Engineer: What is the target, and where does the binder sit?

Analyst: It is an inhibitor I9 domain-containing protein from Rhizoctonia solani, possibly just one domain. The binder, a nanobody, covers several strands and neighbouring loops. All structures and binding effects here are computed, not measured.

Engineer: The target sequence is MSESSTVPILRSPENTIPNQYLVMLKDHGDLASHLAWLQQRDSTLDGEPPKCKVIHQFEQVYKGYAAVLTKPVLEDLTKRDDVESIAEDSRPSW

The starting nanobody, numbered sequentially, is QVQLVESGGGSVQAGGSLRLSCAASGSISSLGIKAWFRQAPGKGREGVAVILQGPTRYDAVKGRFTISQDNAKNTLYLQMNSLKPEDTAMYYCAAARYLSTYALGLAPDGFDYWGQGTQVTVSS

Predicted complex (target, then binder):
Amino acid sequence: MSESSTVPILRSPENTIPNQYLVMLKDHGDLASHLAWLQQRDSTLDGEPPKCKVIHQFEQVYKGYAAVLTKPVLEDLTKRDDVESIAEDSRPSW
Amino acid sequence: QVQLVESGGGSVQAGGSLRLSCAASGSISSLGIKAWFRQAPGKGREGVAVILQGPTRYDAVKGRFTISQDNAKNTLYLQMNSLKPEDTAMYYCAAARYLSTYALGLAPDGFDYWGQGTQVTVSS
């Protein structure tokens, strides 16, 4: 019950990109509405410019995005009903 | 180093079913993302199903294709139902150790390991 209400963050042991995360929405989620919430949530830390930055959006096979996220926003994302999974973004092993 | 080997391709009539298998030489459960791609003649490779580490699964051909994995057998599967001639393609198993924007964008460059492919031909 309470465990299922927070989304675990899939960690990578190496090659992670600092503060950059991959967020995948559930099928019932609406990407546009979710991203509007994200921008609004980030802006409520007033007195500073927005710190979160959406890097890329995924819409073909599934709904999701890559973004630079602050810790408070990331924590809120783990509690959202429309989020399926969150993972640390990584560089390929080139 | 992970090796991937596909099997289960072949010829089938429209409306039929096939189950593709992808045997991995190492632990498939430790790979951050696994996917099936397909490539029709004259077209680029396109992702058709993705399974992440954990319970998360996505299918591009909704209601017809289902990705799954059997960790005990180190095998990834693609169950394909209600096949149509437009599903004719070479099907590839691919994986990456860690998630990335490239991998989730279904860019082939985001995947470290590839099988040789197995041909699926659907006749009308």

Call the best design so far the template. The first mutant is D59L/S100Y/G105E. The old residues only graze the target: D59 at V61, S100 around S90, G105 at F58 and Y62. Is it stickier?

Analyst: No, it is predicted to be far less sticky, with no reliable pose. Bulk and charge may fit poorly here in CDR3, but no single edit can be blamed.

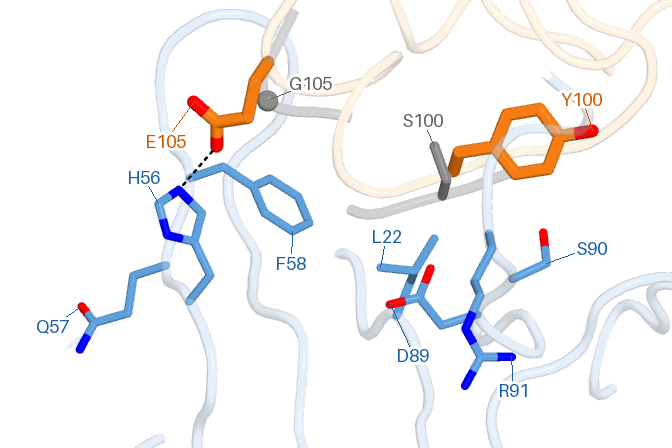
S100Y and G105E near target L22, F58 and D89, with old side chains gray, new ones orange and target residues blue. Dashes in these pictures mark polar contacts in a single prediction; only those that persist from model to model count as bonds in the text.

Engineer: Does Q53G/D112Q enhance affinity? Neither Q53 in CDR2 nor D112 in CDR3 has a steady contact.

Analyst: Yes, predicted affinity is enhanced, and this becomes the template. G53 stays uninvolved, while Q112 and the binder's A96 now lie against target W94. Neutral glutamine may suit that ring better than aspartate, though neither edit is isolated.

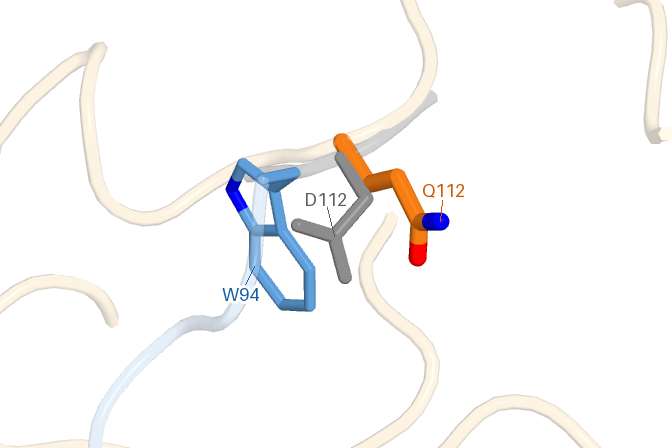
D112Q beside target W94.

Engineer: How would you classify Y98R/T101S/L104T in CDR3? Y98 spans target P13, E14 and the S90 to W94 loop. T101 touches target H56, F58 and A66 and hydrogen-bonds to D89. L104 covers target L22, M24, F58 and Y62.

Analyst: Strongly affinity-reducing, by prediction. R98 forms a salt bridge with target E14, but all three positions lose packing. One charge pair probably cannot replace that much buried surface.

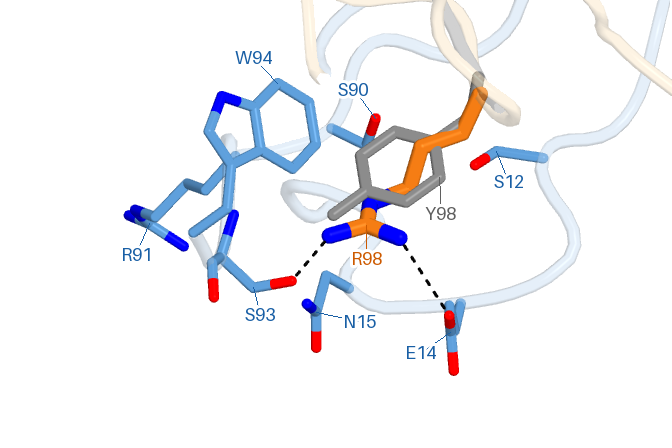
Y98R with target E14, S93 and W94.

Engineer: How does D59W/Q112Y stack up? D59 brushes target V61, and Q112 rests on target W94.

Analyst: Behind the template in the predictions. W59 reaches target M24, V61 and Y62, but the pose shifts, the binder's Y58 loses two of those, and Y112 trades target W94 for S93. The tryptophan seems to displace existing packing.

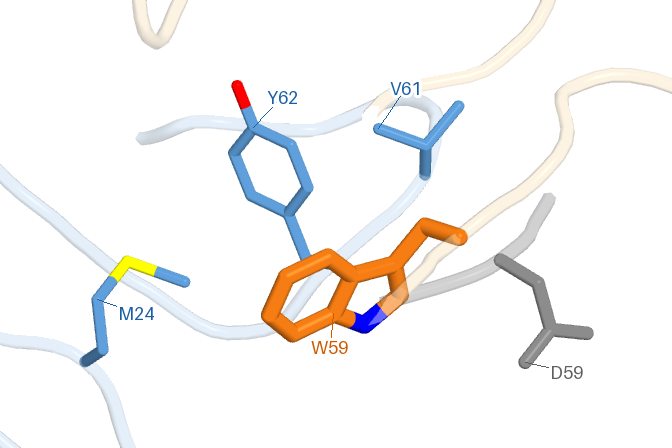
D59W with target M24, V61 and Y62.

Engineer: Is D109Y/G110M in CDR3 likely to be stickier? D109 makes a backbone hydrogen bond to target W94, which G110 just skims.

Analyst: No, it is expected to be far less sticky, and no dependable pose emerges. Larger residues might disturb the loop's shape.

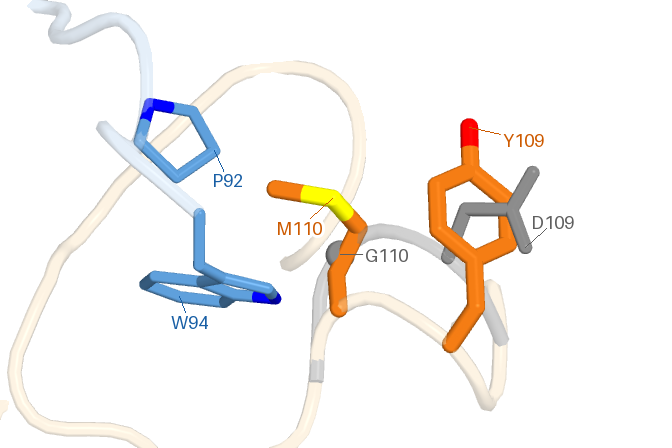
G110M and D109Y near target P92 and W94.

Engineer: Does S100H/D109I make it stickier? S100 lies against target P92, and D109 has that bond to W94.

Analyst: No, it is modelled as much less sticky. I109 keeps the bond and H100 adds target W94, but the binder's Y98 loses target N15, R91 and P92. Histidine may crowd that tyrosine.

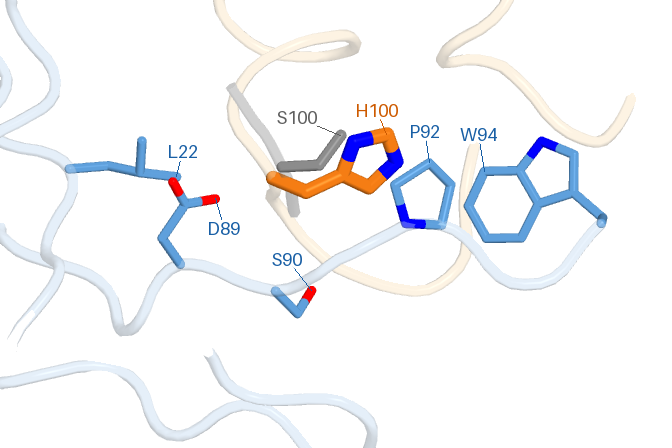
S100H with target S90, P92 and W94.

Engineer: Does L104I/D109I/Q112Y enhance affinity? L104 covers the patch around target F58, while D109 and Q112 meet target W94.

Analyst: No, predicted affinity is diminished. I104 keeps leucine's contacts and Y112 touches target P92 and W94, but I109 disengages and the binder's A96 leaves W94. The trouble may lie at that end.

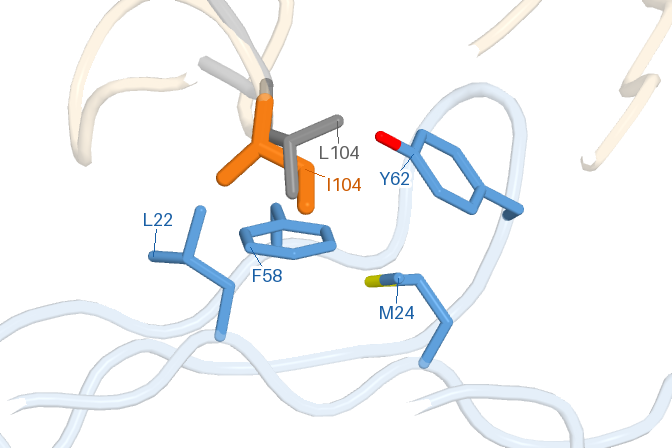
L104I with target L22, M24, F58 and Y62.

Engineer: Where would you class G32R/F111W? G32 in CDR1 has no lasting contact, and F111 in CDR3 grazes target W94.

Analyst: Affinity-enhancing by prediction, so it is the new template. R32 only brushes target L10 and R11, and W111 still grazes W94. In CDR2, L52 gains target M24 and Y58 gains target V61, so the benefit may be indirect.

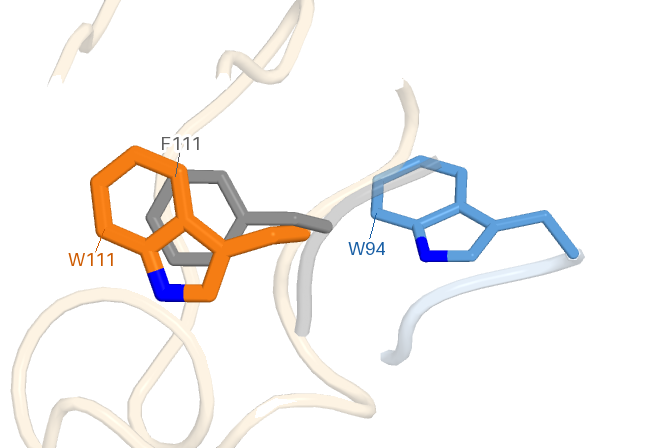
F111W beside target W94.

Engineer: How does T56R/Y98W/L106G compare? T56 hydrogen-bonds to target E84, Y98 bridges two target loops, and L106 rests on target V61.

Analyst: Far behind, as modelled. R56 hardly reaches target E84, G106 loses contact, and W98 swings toward target L10 to P13, abandoning the W94 loop. Each loss plausibly contributes.

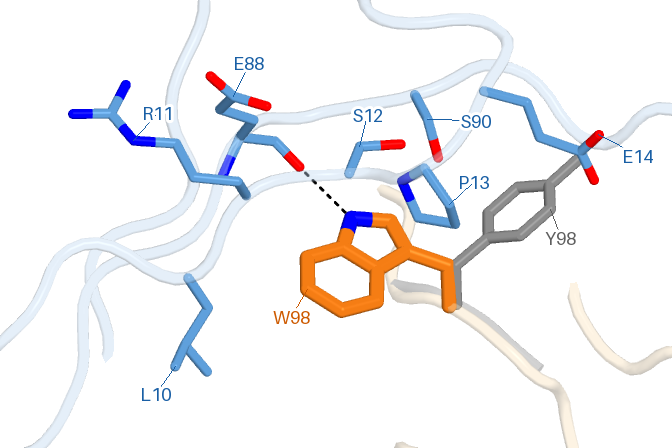
Y98W with target L10, R11, S12 and P13.

Engineer: Is K34M/T101L/W111F likely stickier? K34 in CDR1 has no steady contact, T101 sits by target H56, F58 and D89, and W111 skims target W94.

Analyst: No, it is predicted to be much less sticky. Without a trustworthy pose, contacts cannot show why.

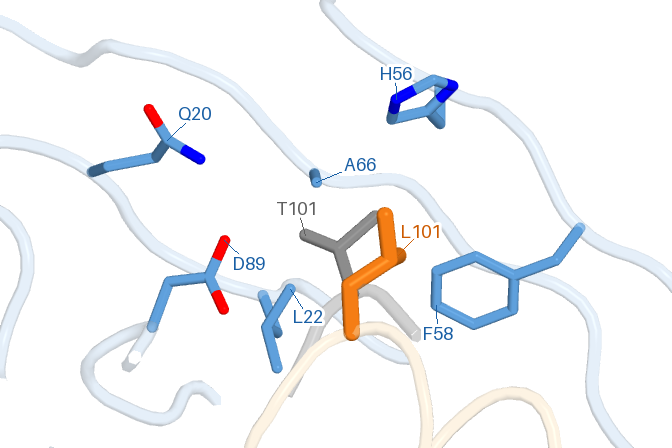
T101L near target H56, F58, A66 and D89.

Engineer: Does L52V/T101S/L104I make it stickier? L52 touches target M24, while T101 and L104 flank target F58.

Analyst: No, it is computed to be less sticky. V52 moves to target Y62. S101 keeps its bonds to target D89 but loses its packing, and I104 retains only target L22 and F58. Polar bonds alone seem insufficient at 101.

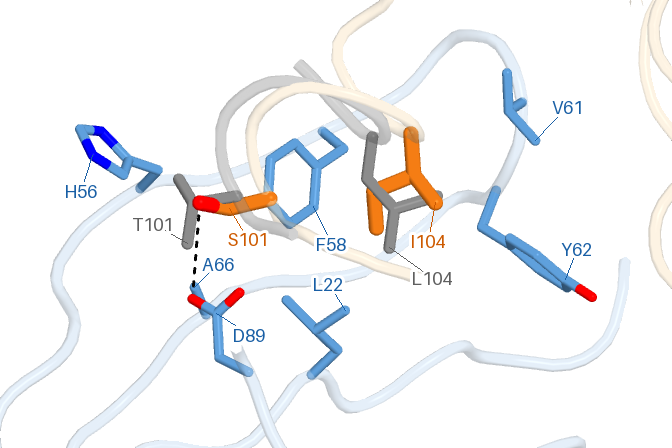
T101S and L104I with target L22, F58, Y62 and D89.

Engineer: Does L52I/T101D/G110M enhance affinity? L52 meets target M24, T101 bonds to target D89, and G110 grazes target P92 and W94.

Analyst: No, predicted affinity is greatly diminished. I52 keeps its contact and M110 reaches target P92. D101 pairs with target R91 but leaves F58 and A66 and sits close to D89, where like charges probably repel.

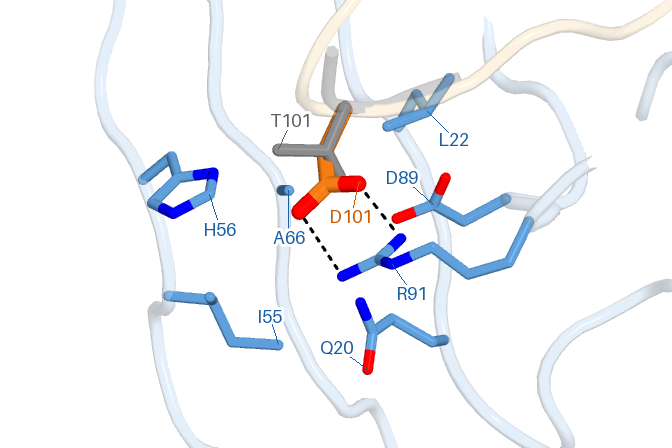
T101D with target H56, D89 and R91.

Engineer: Which class does L31F/W111F fall in? L31 in CDR1 has no steady contact, and W111 brushes target W94.

Analyst: Affinity-reducing, by prediction. F111 gains a backbone bond to target W94, but the binder's R97 loses its salt bridge with target E14, and Y98 loses hydrogen bonds. F31 stays uninvolved, so the cause is unclear.

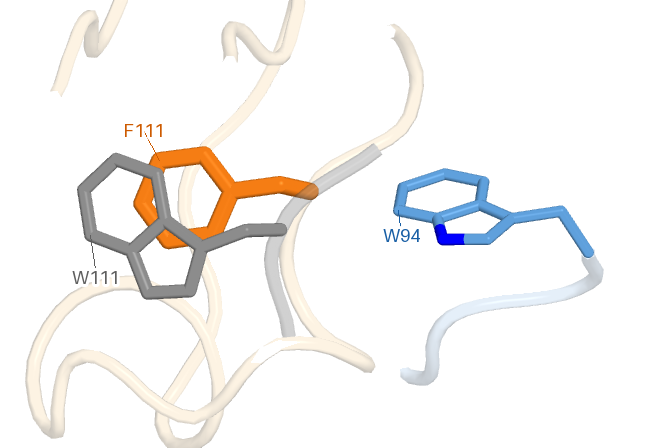
W111F beside target W94.

Engineer: How does T101L/G105L/W111F stack up? T101 touches target H56, F58, A66 and D89, G105 skims target F58 and Y62, and W111 skims target W94.

Analyst: Ahead in the predictions, making it the template. L101 keeps the packing and the backbone bond to target D89, L105 adds target H56, and F111 bonds to target W94. The binder's R57 also pairs with target D27. Extra nonpolar surface probably helps. T101L/W111F fares badly alongside K34M, so the accompanying edit matters.

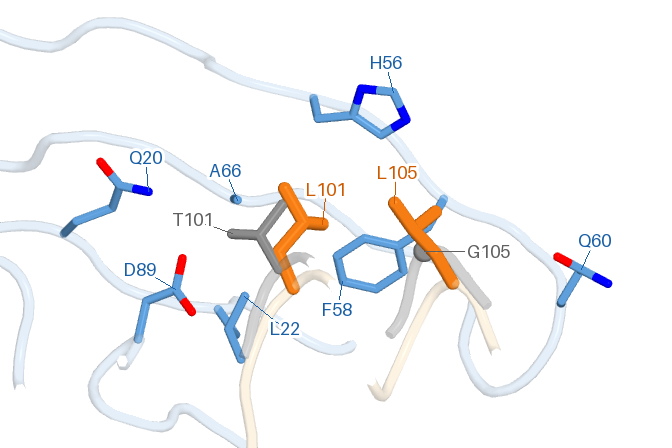
T101L and G105L with target H56, F58, A66 and D89.

Engineer: Is L101K/F111L likely stickier? L101 covers target H56, F58 and A66, and F111 has its backbone bond to target W94.

Analyst: No, it is expected to be less sticky. L111 preserves the bond, but K101 exchanges target H56 and F58 for I55. Lysine probably covers that patch poorly.

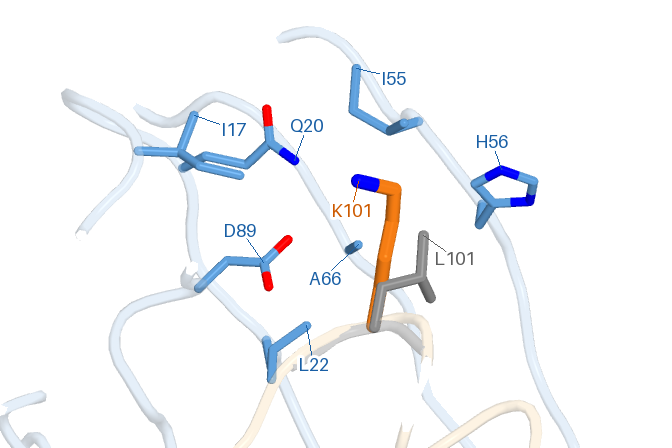
L101K with target I55, H56, A66 and D89.

Engineer: Does Y58H/Y98H/Q112V make it stickier? Y58 lies on target Q60 and V61, Y98 reaches from target P13 to W94, and Q112 touches W94 too.

Analyst: No, it is modelled as far less sticky. H58 disengages, H98 touches only target S12 and P13, and V112 just grazes target P92. The smaller side chains apparently lack the reach.

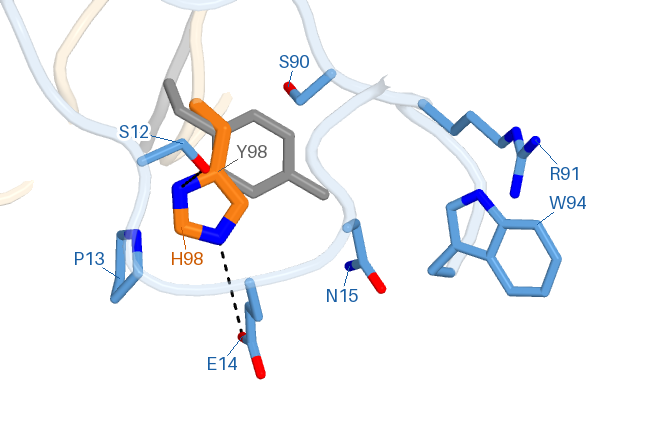
Y98H with target S12, P13 and W94.

Engineer: Does Y98N/L99M/L101I enhance affinity? Y98 bridges the two loops, L99 touches target M24, and L101 covers target H56, F58 and A66.

Analyst: No, predicted affinity is sharply diminished. M99 finds target L22, A87 and S90, but I101 loses target A66 and N98 retreats to target S12 and P13. Losing tyrosine's span is again a plausible cost.

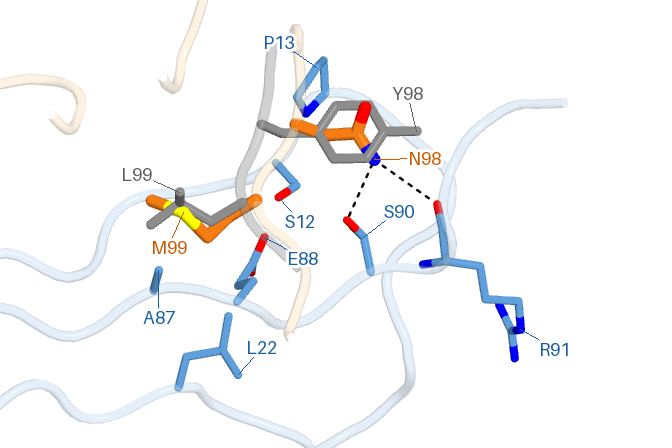
Y98N and L99M with target S12, P13, L22 and S90.

Engineer: How would you classify L52V/P55R/S100T? L52 touches target Y62, P55 in CDR2 has no steady contact, and S100 rests on target P92.

Analyst: Affinity-enhancing by prediction, and it becomes the template. V52 keeps its contact, T100 shifts to target S90, and R55 forms a salt bridge with target E84. That pair may help by adding to the core packing, though it is not isolated.

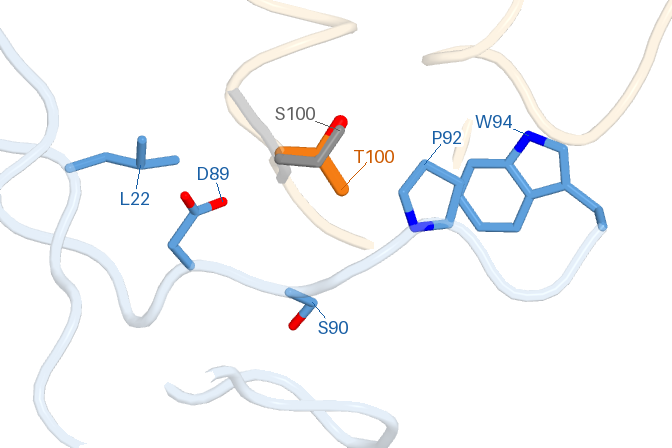
S100T with target S90 and P92.

Engineer: How does V52I/R57I/L101F compare? V52 touches target Y62, R57 bonds to target D27 and V61's backbone, and L101 reaches target H56, F58 and A66.

Analyst: Behind, as modelled. I52 keeps its contact, but I57 cannot make arginine's polar bonds. F101 loses target A66, and the binder's L105 leaves target H56 and F58, suggesting crowding.

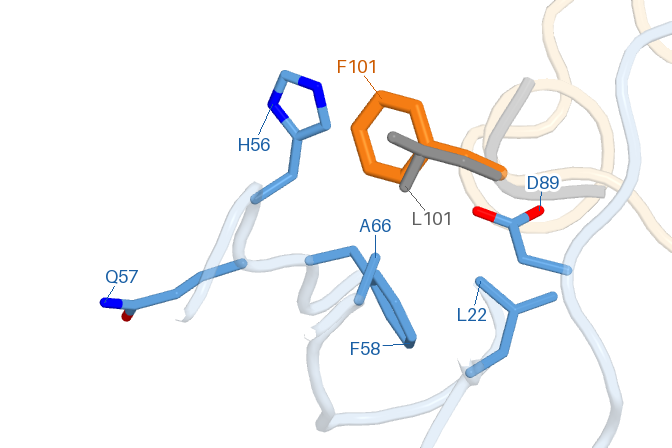
L101F with target H56, F58 and A66.

Engineer: Which design is best overall?

Analyst: The one carrying G32R/L52V/Q53G/P55R/S100T/T101L/G105L/D112Q, with F111 restored. It is predicted to bind far better than the start, with a confidently modelled interface.

Its sequence is QVQLVESGGGSVQAGGSLRLSCAASGSISSLRIKAWFRQAPGKGREGVAVIVGGRTRYDAVKGRFTISQDNAKNTLYLQMNSLKPEDTAMYYCAAARYLTLYALLLAPDGFQYWGQGTQVTVSS

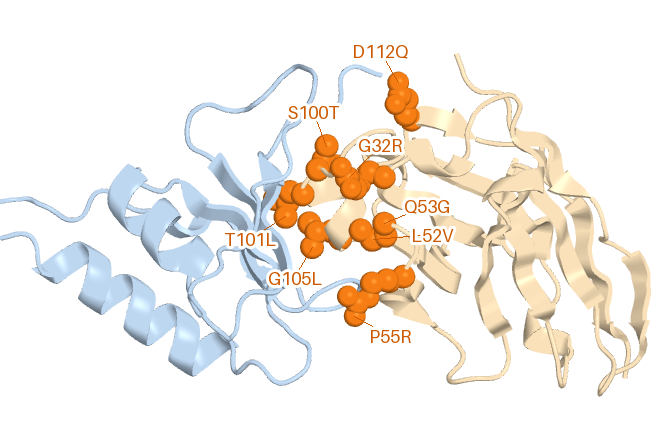
The final complex, target pale blue and binder pale orange, with side chains that differ from the start as orange spheres.

Engineer: So what does this target want?

Analyst: The predictions favor leucines at binder positions 99, 101 and 104 to 106, covering target L22, M24, H56, F58, V61 and A66. They favor tyrosine at 98, spanning target P13 and W94, and a small residue at 100. Around the rim, binder arginines 55, 57 and 97 pair with target E84, D27 and E14, while Q112 and the backbone of 109 and 111 hold target W94.

They disfavor replacing Y98, putting charge or serine at 101, shrinking 104 or 106, and adding bulk at 59, 100, 109 or 110. Since the edits come in groups, these preferences remain inferences.